The target was a DNA-binding helix-turn-helix protein from the Terrabacteria group, or possibly one domain of that protein.

Target sequence: MNKEEWYMKLGNSLFQARRKSGLSQEAVAEKLGVSRQTVSKWETDETVPDICQSKKMAVFYNMTLDDLIDFDLEQNKIQEIIEKRMNLWKKN

Starting minibinder sequence: SEAREELKEAVRENKAGLLKNIDFAESKGIKSEAAMKAAENQKKVYLEALAKAYLSPDKLKNADEPIKKLEDSRNELTKAIEKALKELQ

Predicted complex (target, then binder):
């Protein structure tokens, strides 16, 4: 996986991990010393957290950074592939 | 953990089965609403199990329940496809 592809898709995975942990954007922002808007921009892929911030968020969400990356890779690949094949099936 | 790795393996197998069933149904011209609904359900169950395997590993005591859901959703799709294929023939 290249870094550009990882960063462009990680936002939704960060969003899901945060929601599953029960933390608000504001709580995460306070823990990291950033604004809530910064966290929001990460979760919508408008900006990219650095590696340290990403590791800290993974820890806050009770997971490893590797698990977050693996989830993001699997989720994005699968949604794309499954949806494409289901659309082809529905069209025919 | 063993439960986590077991679930990850089951998730991968479920994905492969879903894709095979979709490709088969497409190749046979199956247009069953029941089969299409079952495929959407299997996709949903797959994504839920994926999140359980990766996002909350500490809370997974065993993989039996999510694996059963994966198997049940796959079986539902297989049955719907078999019924629709029988009606075509």
């Amino acid at each position: 996986m290249n870094k550009e592809e990882w960063y462009m898709k990680l936002g939704n995975s960060l969003f899901q991990a945060r929601r599953k942990s029960g933390l608000s954007q504001e709580a995460v922002a306070e823990k990291l010393g950033v604004s809530r808007q910064t966290v929001s921009k990460w979760e919508t892929d408008e900006t990219v957290p650095d590696i340290c911030q990403s590791k800290k968020m993974a820890v806050f969400y009770n997971m490893t950074l590797d698990d977050l990356i693996d989830f993001d890779l699997e989720q994005n690949k699968i949604q794309e592939i499954i949806e494409k094949r289901m659309n082809l099936w529905k069209k025919n | 953990s063993e439960a986590r790795e077991e679930l990850k393996e089951a998730v991968r197998e479920n994905k492969a089965g879903l894709l095979k069933n979709i490709d088969f149904a497409e190749s046979k011209g199956i247009k069953s609403e029941a089969a299409m609904k079952a495929a959407e359900n299997q996709k949903k169950v797959y994504l839920e199990a994926l999140a359980k395997a990766y996002l909350s590993p500490d809370k997974l005591k065993n993989a039996d329940e999510p694996i059963k859901k994966l198997e049940d959703s796959r079986n539902e799709l297989t049955k719907a496809i078999e019924k629709a294929l029988k009606e075509l023939q």

All structures and binding outcomes described here came from computation, not from experiments.

## Variant 1: position 46

Changing tyrosine 46 to phenylalanine, in the binder's second helix, was predicted to weaken binding. Tyr46 had donated a hydrogen bond to the target's Glu74 and rested against Ile78. Lacking the hydroxyl, Phe46 gave up that bond, although its ring touched both Ile78 and Ile82. The salt bridge from the binder's Lys15 to Glu74 also disappeared. Keeping a bulky ring here without its polar anchor appeared to be a poor trade, and the starting sequence remained the working design.

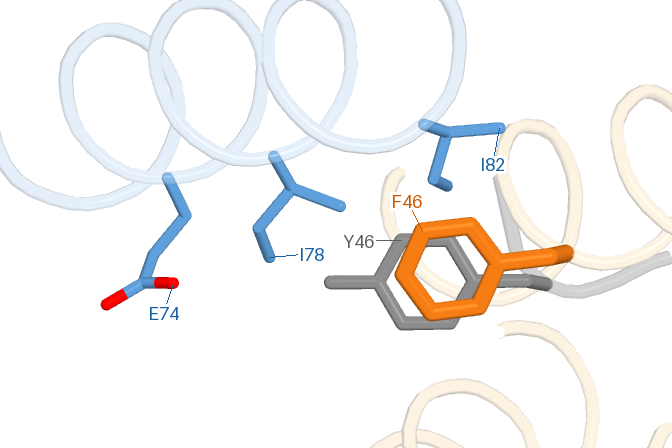
Tyrosine 46 to phenylalanine, with the old side chain in gray, the new one in orange and the target's Glu74, Ile78 and Ile82 in blue. The close-ups each come from a single predicted structure, whose polar contacts are dashed; the discussion ignores those that don't recur across predictions.

## Variant 2: positions 22 and 46

With isoleucine 22 to glutamine and tyrosine 46 to phenylalanine together, computed binding went down. Ile22, in the first helix, had nestled among the target's Arg85, Met86 and Trp89, whereas the polar Gln22 reached only Arg85. Neighboring binder residues lost contacts too: Leu19 with Ile82, Asp23 with Arg85 and Glu26 with Trp89. Phe46 touched Ile78 and again lacked the bond to Glu74. Since phenylalanine had been unfavorable alone, the glutamine's share of the decline was unclear. Neither edit was kept.

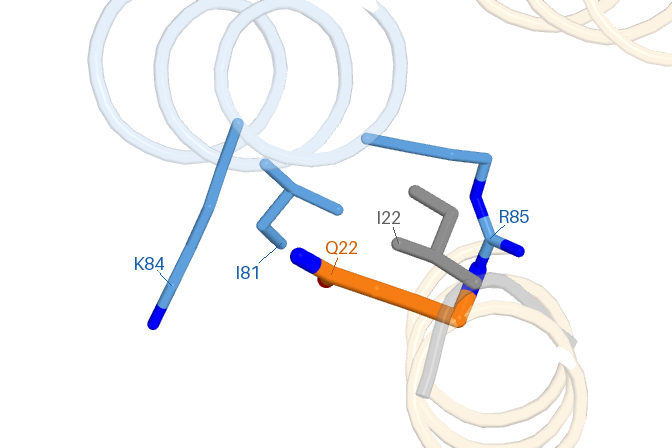
Isoleucine 22 to glutamine near the target's Ile81, Lys84 and Arg85, with the old binder superimposed on the new pose.

## Variant 3: position 54

Predicted affinity fell sharply when the edit was tyrosine 54 to valine. Near the end of the second helix, Tyr54 had spread its ring across the target's Asp67, Asp70 and Phe71. The variant could not be placed reliably on the target, so there were no new contacts to read. Valine was probably too short to cover the same surface, and the edit was dropped.

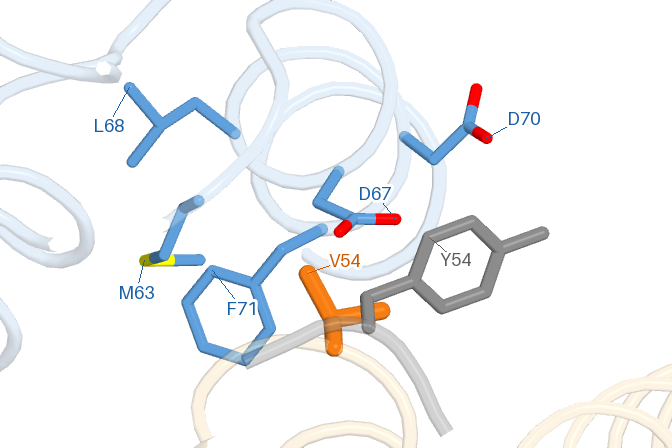
Tyrosine 54 to valine, shown with the target's Met63, Asp67, Leu68, Asp70 and Phe71.

## Variant 4: positions 13 and 52

Two edits, glutamate 13 to glutamine and lysine 52 to glutamate, were together predicted to strengthen binding. Position 13, in the first helix, had no lasting contact with the target before or after. Lys52, in the second helix, had none either, but Glu52 formed a salt bridge with the target's Lys20. Turning a like charge into an opposite one offered a plausible explanation, although neither edit was tested alone. Both entered the working design.

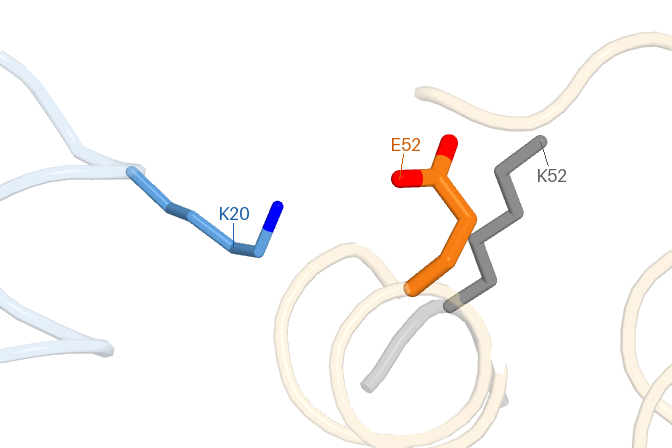
Lysine 52 to glutamate beside the target's Lys20.

## Variant 5: position 26

Glutamate 26 to methionine left computed binding about level. In the working design, Glu26 lay late in the first helix against the target's Trp89. Met26 kept that contact and added Leu88, as suited a flexible, nonpolar side chain. The extra coverage brought no clear benefit, so glutamate stayed.

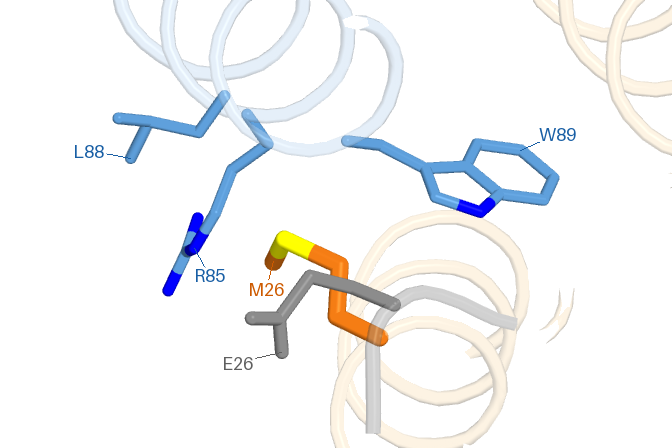
Glutamate 26 to methionine, with the target's Arg85, Leu88 and Trp89.

## Variant 6: position 9

Predicted affinity held steady with glutamate 9 to lysine. Neither side chain at this first-helix position touched the target consistently, which probably explained why even a charge reversal mattered so little. The working design was unchanged.

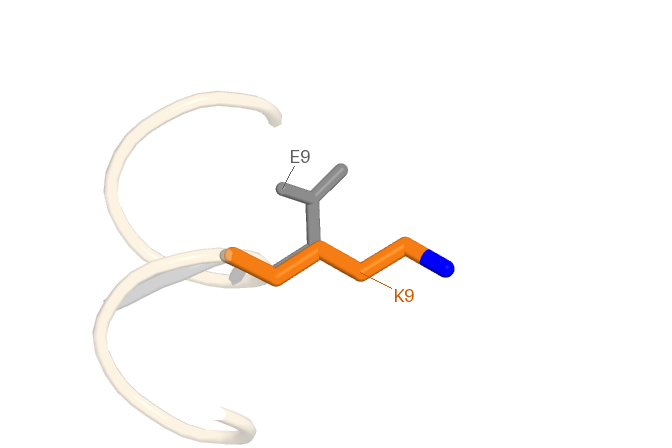
Glutamate 9 to lysine, with no target residue near enough to be shown.

## Variant 7: position 46

For tyrosine 46 to isoleucine, predicted affinity rose. Ile46 kept the contact with the target's Ile78 but, like phenylalanine, lost both the hydrogen bond to Glu74 and the nearby salt bridge from the binder's Lys15. Those polar links were therefore not essential.

What differed was the surrounding packing: the binder's Leu47 now met Gln75 and Ile78, and Leu50 also reached Ile78. Removing the aromatic ring may have let the second helix settle more snugly against the target. Ile46 joined Gln13 and Glu52 in the working design.

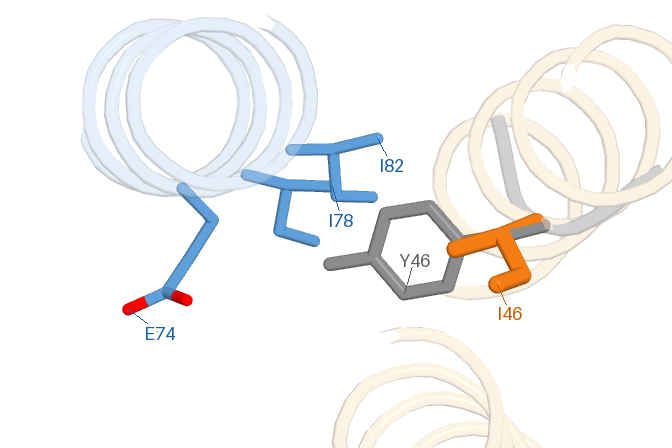
Tyrosine 46 to isoleucine, with the target's Glu74, Ile78 and Ile82.

## Variant 8: position 43

Computed binding went down steeply after the edit of lysine 43 to glutamine. From the second helix, Lys43 had laid its carbon chain along the target's Ile82 and paired its charged tip with Glu83. The shorter, neutral Gln43 did neither and touched Met86 instead. The site seemed to need reach, positive charge or both, and lysine was retained.

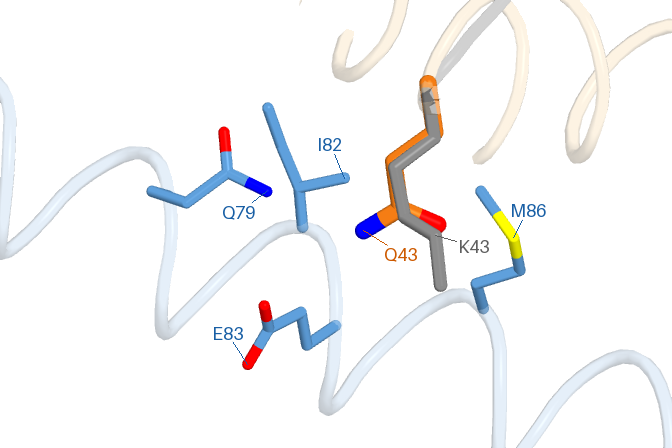
Lysine 43 to glutamine near the target's Gln79, Ile82, Glu83 and Met86, with the old binder overlaid on the new pose.

## Variant 9: position 31

Lysine 31 to alanine made no appreciable difference to predicted affinity. Lys31, in the loop between the first two helices, had hydrogen-bonded to the backbone of the target's Trp89 and Asn92 and leaned against Asn92. Ala31 made no persistent contact. Bonds at the exposed end of a chain compete with water, which may be why they proved dispensable. The edit was not adopted.

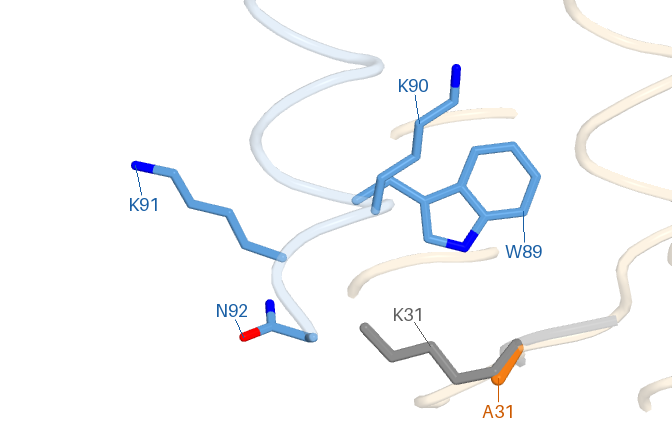
Lysine 31 to alanine, next to the target's Trp89, Lys90, Lys91 and Asn92.

## Variant 10: positions 19 and 50

Combining leucine 19 to lysine with leucine 50 to phenylalanine was predicted to weaken binding greatly. Leu19, in the first helix, had covered the target's Ile81, Ile82 and Arg85. Leu50, in the second, had fitted among Phe71, Glu74, Gln75 and Ile78. No trustworthy model of the new complex emerged. A charge on a greasy patch close to an arginine could have been responsible, as could a ring in a space suited to leucine. Both edits were discarded.

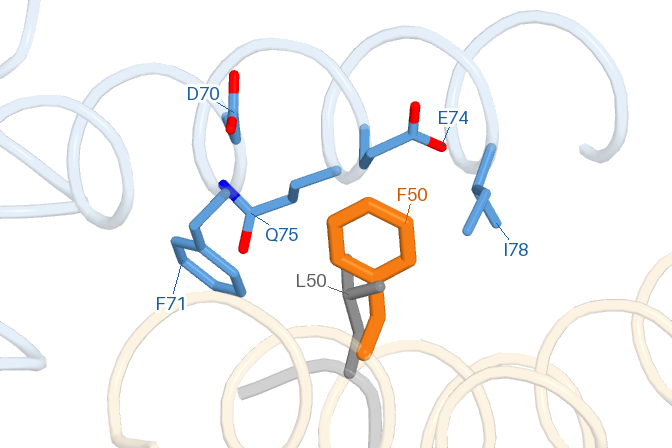
Leucine 50 to phenylalanine with the target's Asp70, Phe71, Glu74, Gln75 and Ile78, the variant superimposed on the earlier design's pose.

## Variant 11: position 50

Leucine 50 to tryptophan sent computed binding far down. Trp50 touched the same target residues as leucine had: Phe71, Glu74, Gln75 and Ile78. Along the helix, however, the binder's Ile46 lost Ile78 and Glu52 lost its salt bridge to Lys20, while Tyr54 picked up Asp67. The large ring seemed to keep its own partners by displacing its neighbors. Leu50 stayed.

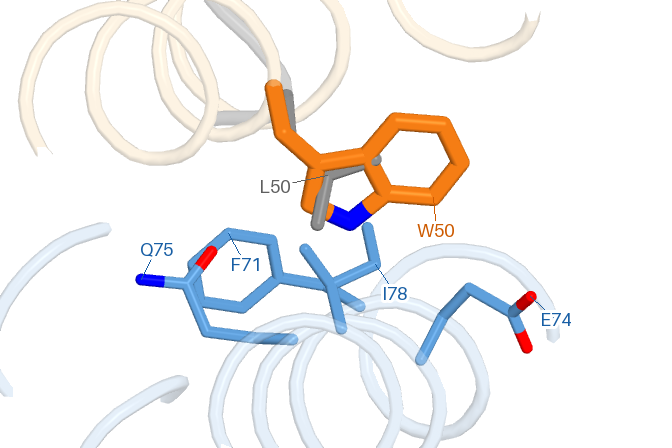
Leucine 50 to tryptophan among the target's Phe71, Glu74, Gln75 and Ile78.

## Variant 12: position 23

With aspartate 23 to glutamate, predicted affinity fell a long way. Asp23, in the first helix, had formed a salt bridge with the target's Arg85. Glutamate kept the charge and added just one methylene group, yet the variant's position on the target became uncertain. The bridge may have depended on the shorter side chain, but the contacts did not explain so large a loss. Aspartate was kept.

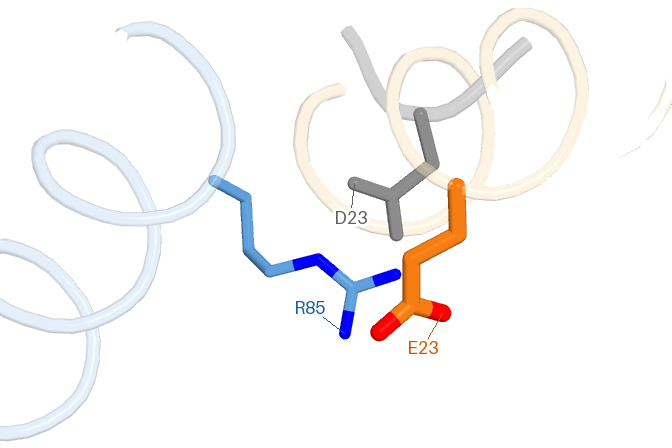
Aspartate 23 to glutamate opposite the target's Arg85.

## Variant 13: position 50

The edit of leucine 50 to asparagine was predicted to weaken binding severely. Asn50 hydrogen-bonded to the target's Gln75 and still touched Ile78, but it gave up leucine's contacts with Phe71 and Glu74. The binder's Leu47 gained a backbone hydrogen bond to Gln75, while Glu52 lost its bridge to Lys20. New polar bonds apparently could not replace a close nonpolar fit, and the working design kept leucine.

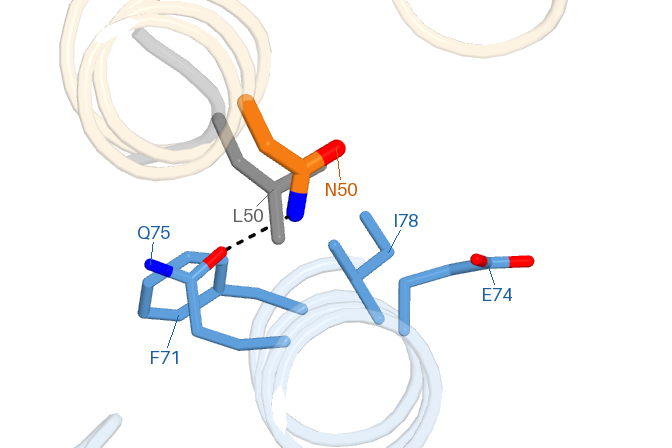
Leucine 50 to asparagine, with the target's Phe71, Glu74, Gln75 and Ile78.

## Variant 14: position 26

Computed binding hardly moved for glutamate 26 to valine. In the current working design, Glu26 touched the target's Trp89 and hydrogen-bonded to Asn92. Val26 preserved only the Trp89 contact, and the binder's Lys15 slipped away from Ile78. Together with the methionine result, this suggested a tolerant position where different side chains could lie against the tryptophan. Glu26 remained.

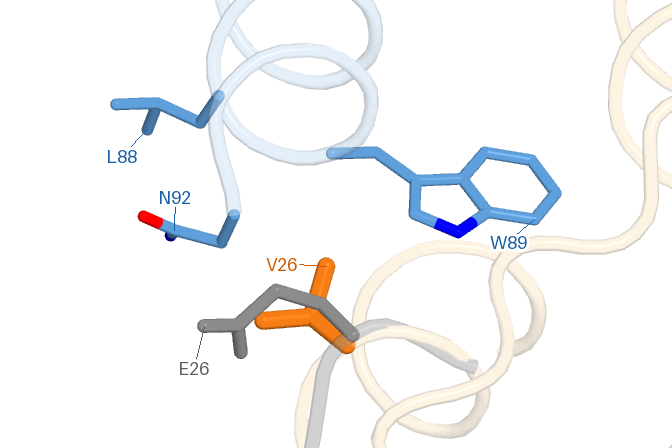
Glutamate 26 to valine near the target's Leu88, Trp89 and Asn92.

## Variant 15: positions 31 and 55

When lysine 31 to tryptophan was paired with leucine 55 to lysine, predicted affinity fell markedly. In the loop, Trp31 traded lysine's backbone hydrogen bonds and Asn92 contact for a place against the target's Trp89. At the end of the second helix, Leu55 had filled a pocket lined by Gln16, Ala17, Lys20, Met63 and Phe71, whereas Lys55 only grazed Lys20 and Asn62. The binder's Ile22 also lost Met86, and Tyr54 gained Asp67.

Because alanine had been tolerated at position 31, the vacated pocket was the likelier cause, though an effect of the bulky tryptophan could not be excluded. Neither edit was carried forward.

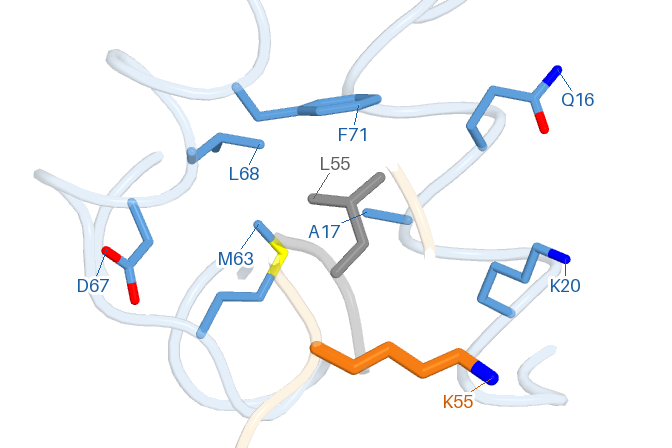
Leucine 55 to lysine, with the target's Gln16, Ala17, Lys20, Met63, Asp67, Leu68 and Phe71.

## Variant 16: positions 22 and 50

Isoleucine 22 to leucine, made with leucine 50 to phenylalanine, brought computed binding down. Both new side chains kept their predecessors' target partners: Arg85, Met86 and Trp89 for Leu22, and Phe71, Glu74, Gln75 and Ile78 for Phe50.

The second helix rearranged its other contacts, however. The binder's Ile46 lost Ile78, Leu47 swapped its packing with Gln75 for a backbone hydrogen bond, and Tyr54 exchanged Asp70 for Asp67, while nearby Ser56 reached Lys20. The resemblance to the Trp50 variant hinted at crowding by the ring, but the two edits could not be separated. Both were set aside.

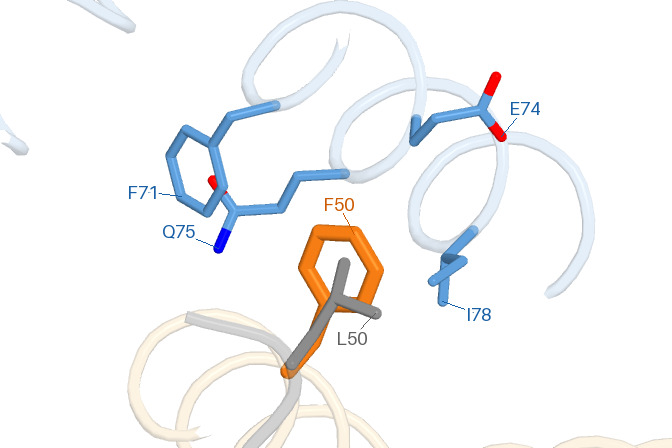
Leucine 50 to phenylalanine amid the target's Phe71, Glu74, Gln75 and Ile78.

## Variant 17: positions 40 and 55

Glutamate 40 to tyrosine and leucine 55 to tyrosine were jointly predicted to weaken binding by a wide margin. Glu40, in the second helix, had touched the target's Met86 and formed a salt bridge with Lys90. Tyr40 contacted both, with a hydrogen bond replacing the bridge. Tyr55 retained only Lys20 from leucine's pocket, suggesting that the ring did not fit inside. The binder's Leu50 also lost Ile78, while Tyr54 gained Asp67. Either edit might have contributed, and neither was kept.

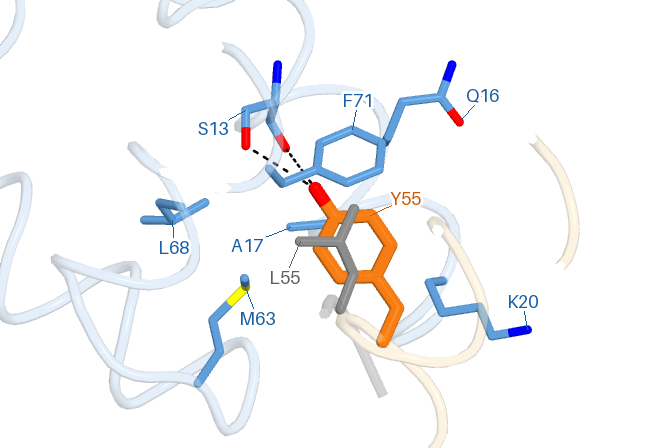
Leucine 55 to tyrosine, with the target's Ser13, Gln16, Ala17, Lys20, Met63, Leu68 and Phe71.

## Variant 18: positions 15 and 43

Predicted affinity was essentially unchanged by lysine 15 to phenylalanine plus lysine 43 to arginine. In the first helix, Lys15 had touched the target's Ile78, and Phe15 extended that contact to Ile81 and Ile82, although the binder's Leu50 lost Ile78. Arg43 preserved both the Ile82 contact and the Glu83 salt bridge, consistent with a preference for a long, positive side chain. Offsetting effects remained possible, and the working design stayed as it was.

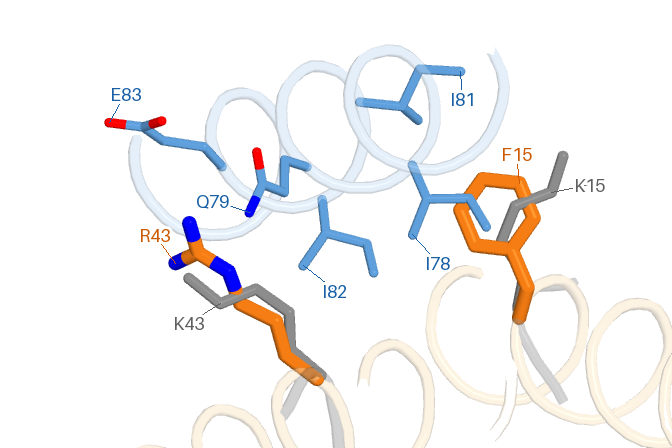
Lysine 15 to phenylalanine and lysine 43 to arginine, with the target's Ile78, Gln79, Ile81, Ile82 and Glu83.

## What the target wanted from a binder

The best design overall was variant 7, which carried glutamate 13 to glutamine, tyrosine 46 to isoleucine and lysine 52 to glutamate. Its interface was modelled with confidence, and its predicted affinity was far above that of the starting design.

Final sequence: SEAREELKEAVRQNKAGLLKNIDFAESKGIKSEAAMKAAENQKKVILEALAEAYLSPDKLKNADEPIKKLEDSRNELTKAIEKALKELQ

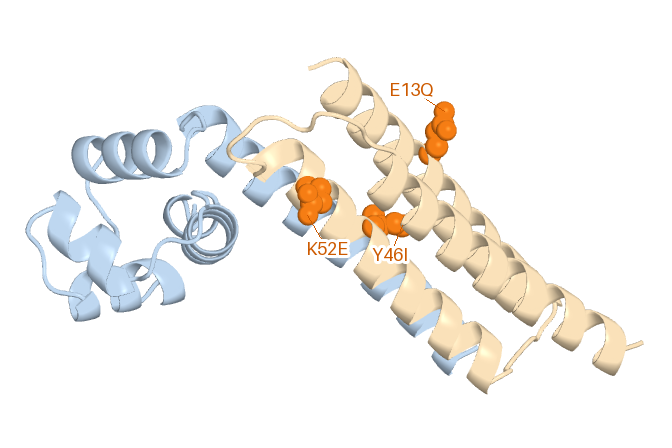
The whole final complex, with the target in pale blue, the binder in pale orange and the side chains that differ from the start as orange spheres.

The predictions favored well-fitted nonpolar side chains along the target's helical surface from Phe71 to Trp89. On the binder's second helix, that meant isoleucine rather than a ring at position 46, leucine at 50 and the broad ring of Tyr54 against Phe71. They also favored Leu55 in the pocket by Ala17 and Met63, and Leu19 and Ile22 over the stretch from Ile81 to Trp89, although those positions were only edited in combination with others.

Around this core, the predictions favored complementary charges: aspartate specifically at 23 for the target's Arg85, lysine or perhaps arginine at 43 for Glu83, and probably glutamate at 52 for Lys20. Binder positions 9, 26 and 31 tolerated the single edits tried, with no clear gain. The changes to avoid, by these predictions, were enlarging Leu50 or making it polar, shrinking Tyr54, lengthening Asp23, neutralizing Lys43 and, less certainly, putting a charge or a ring in place of Leu55.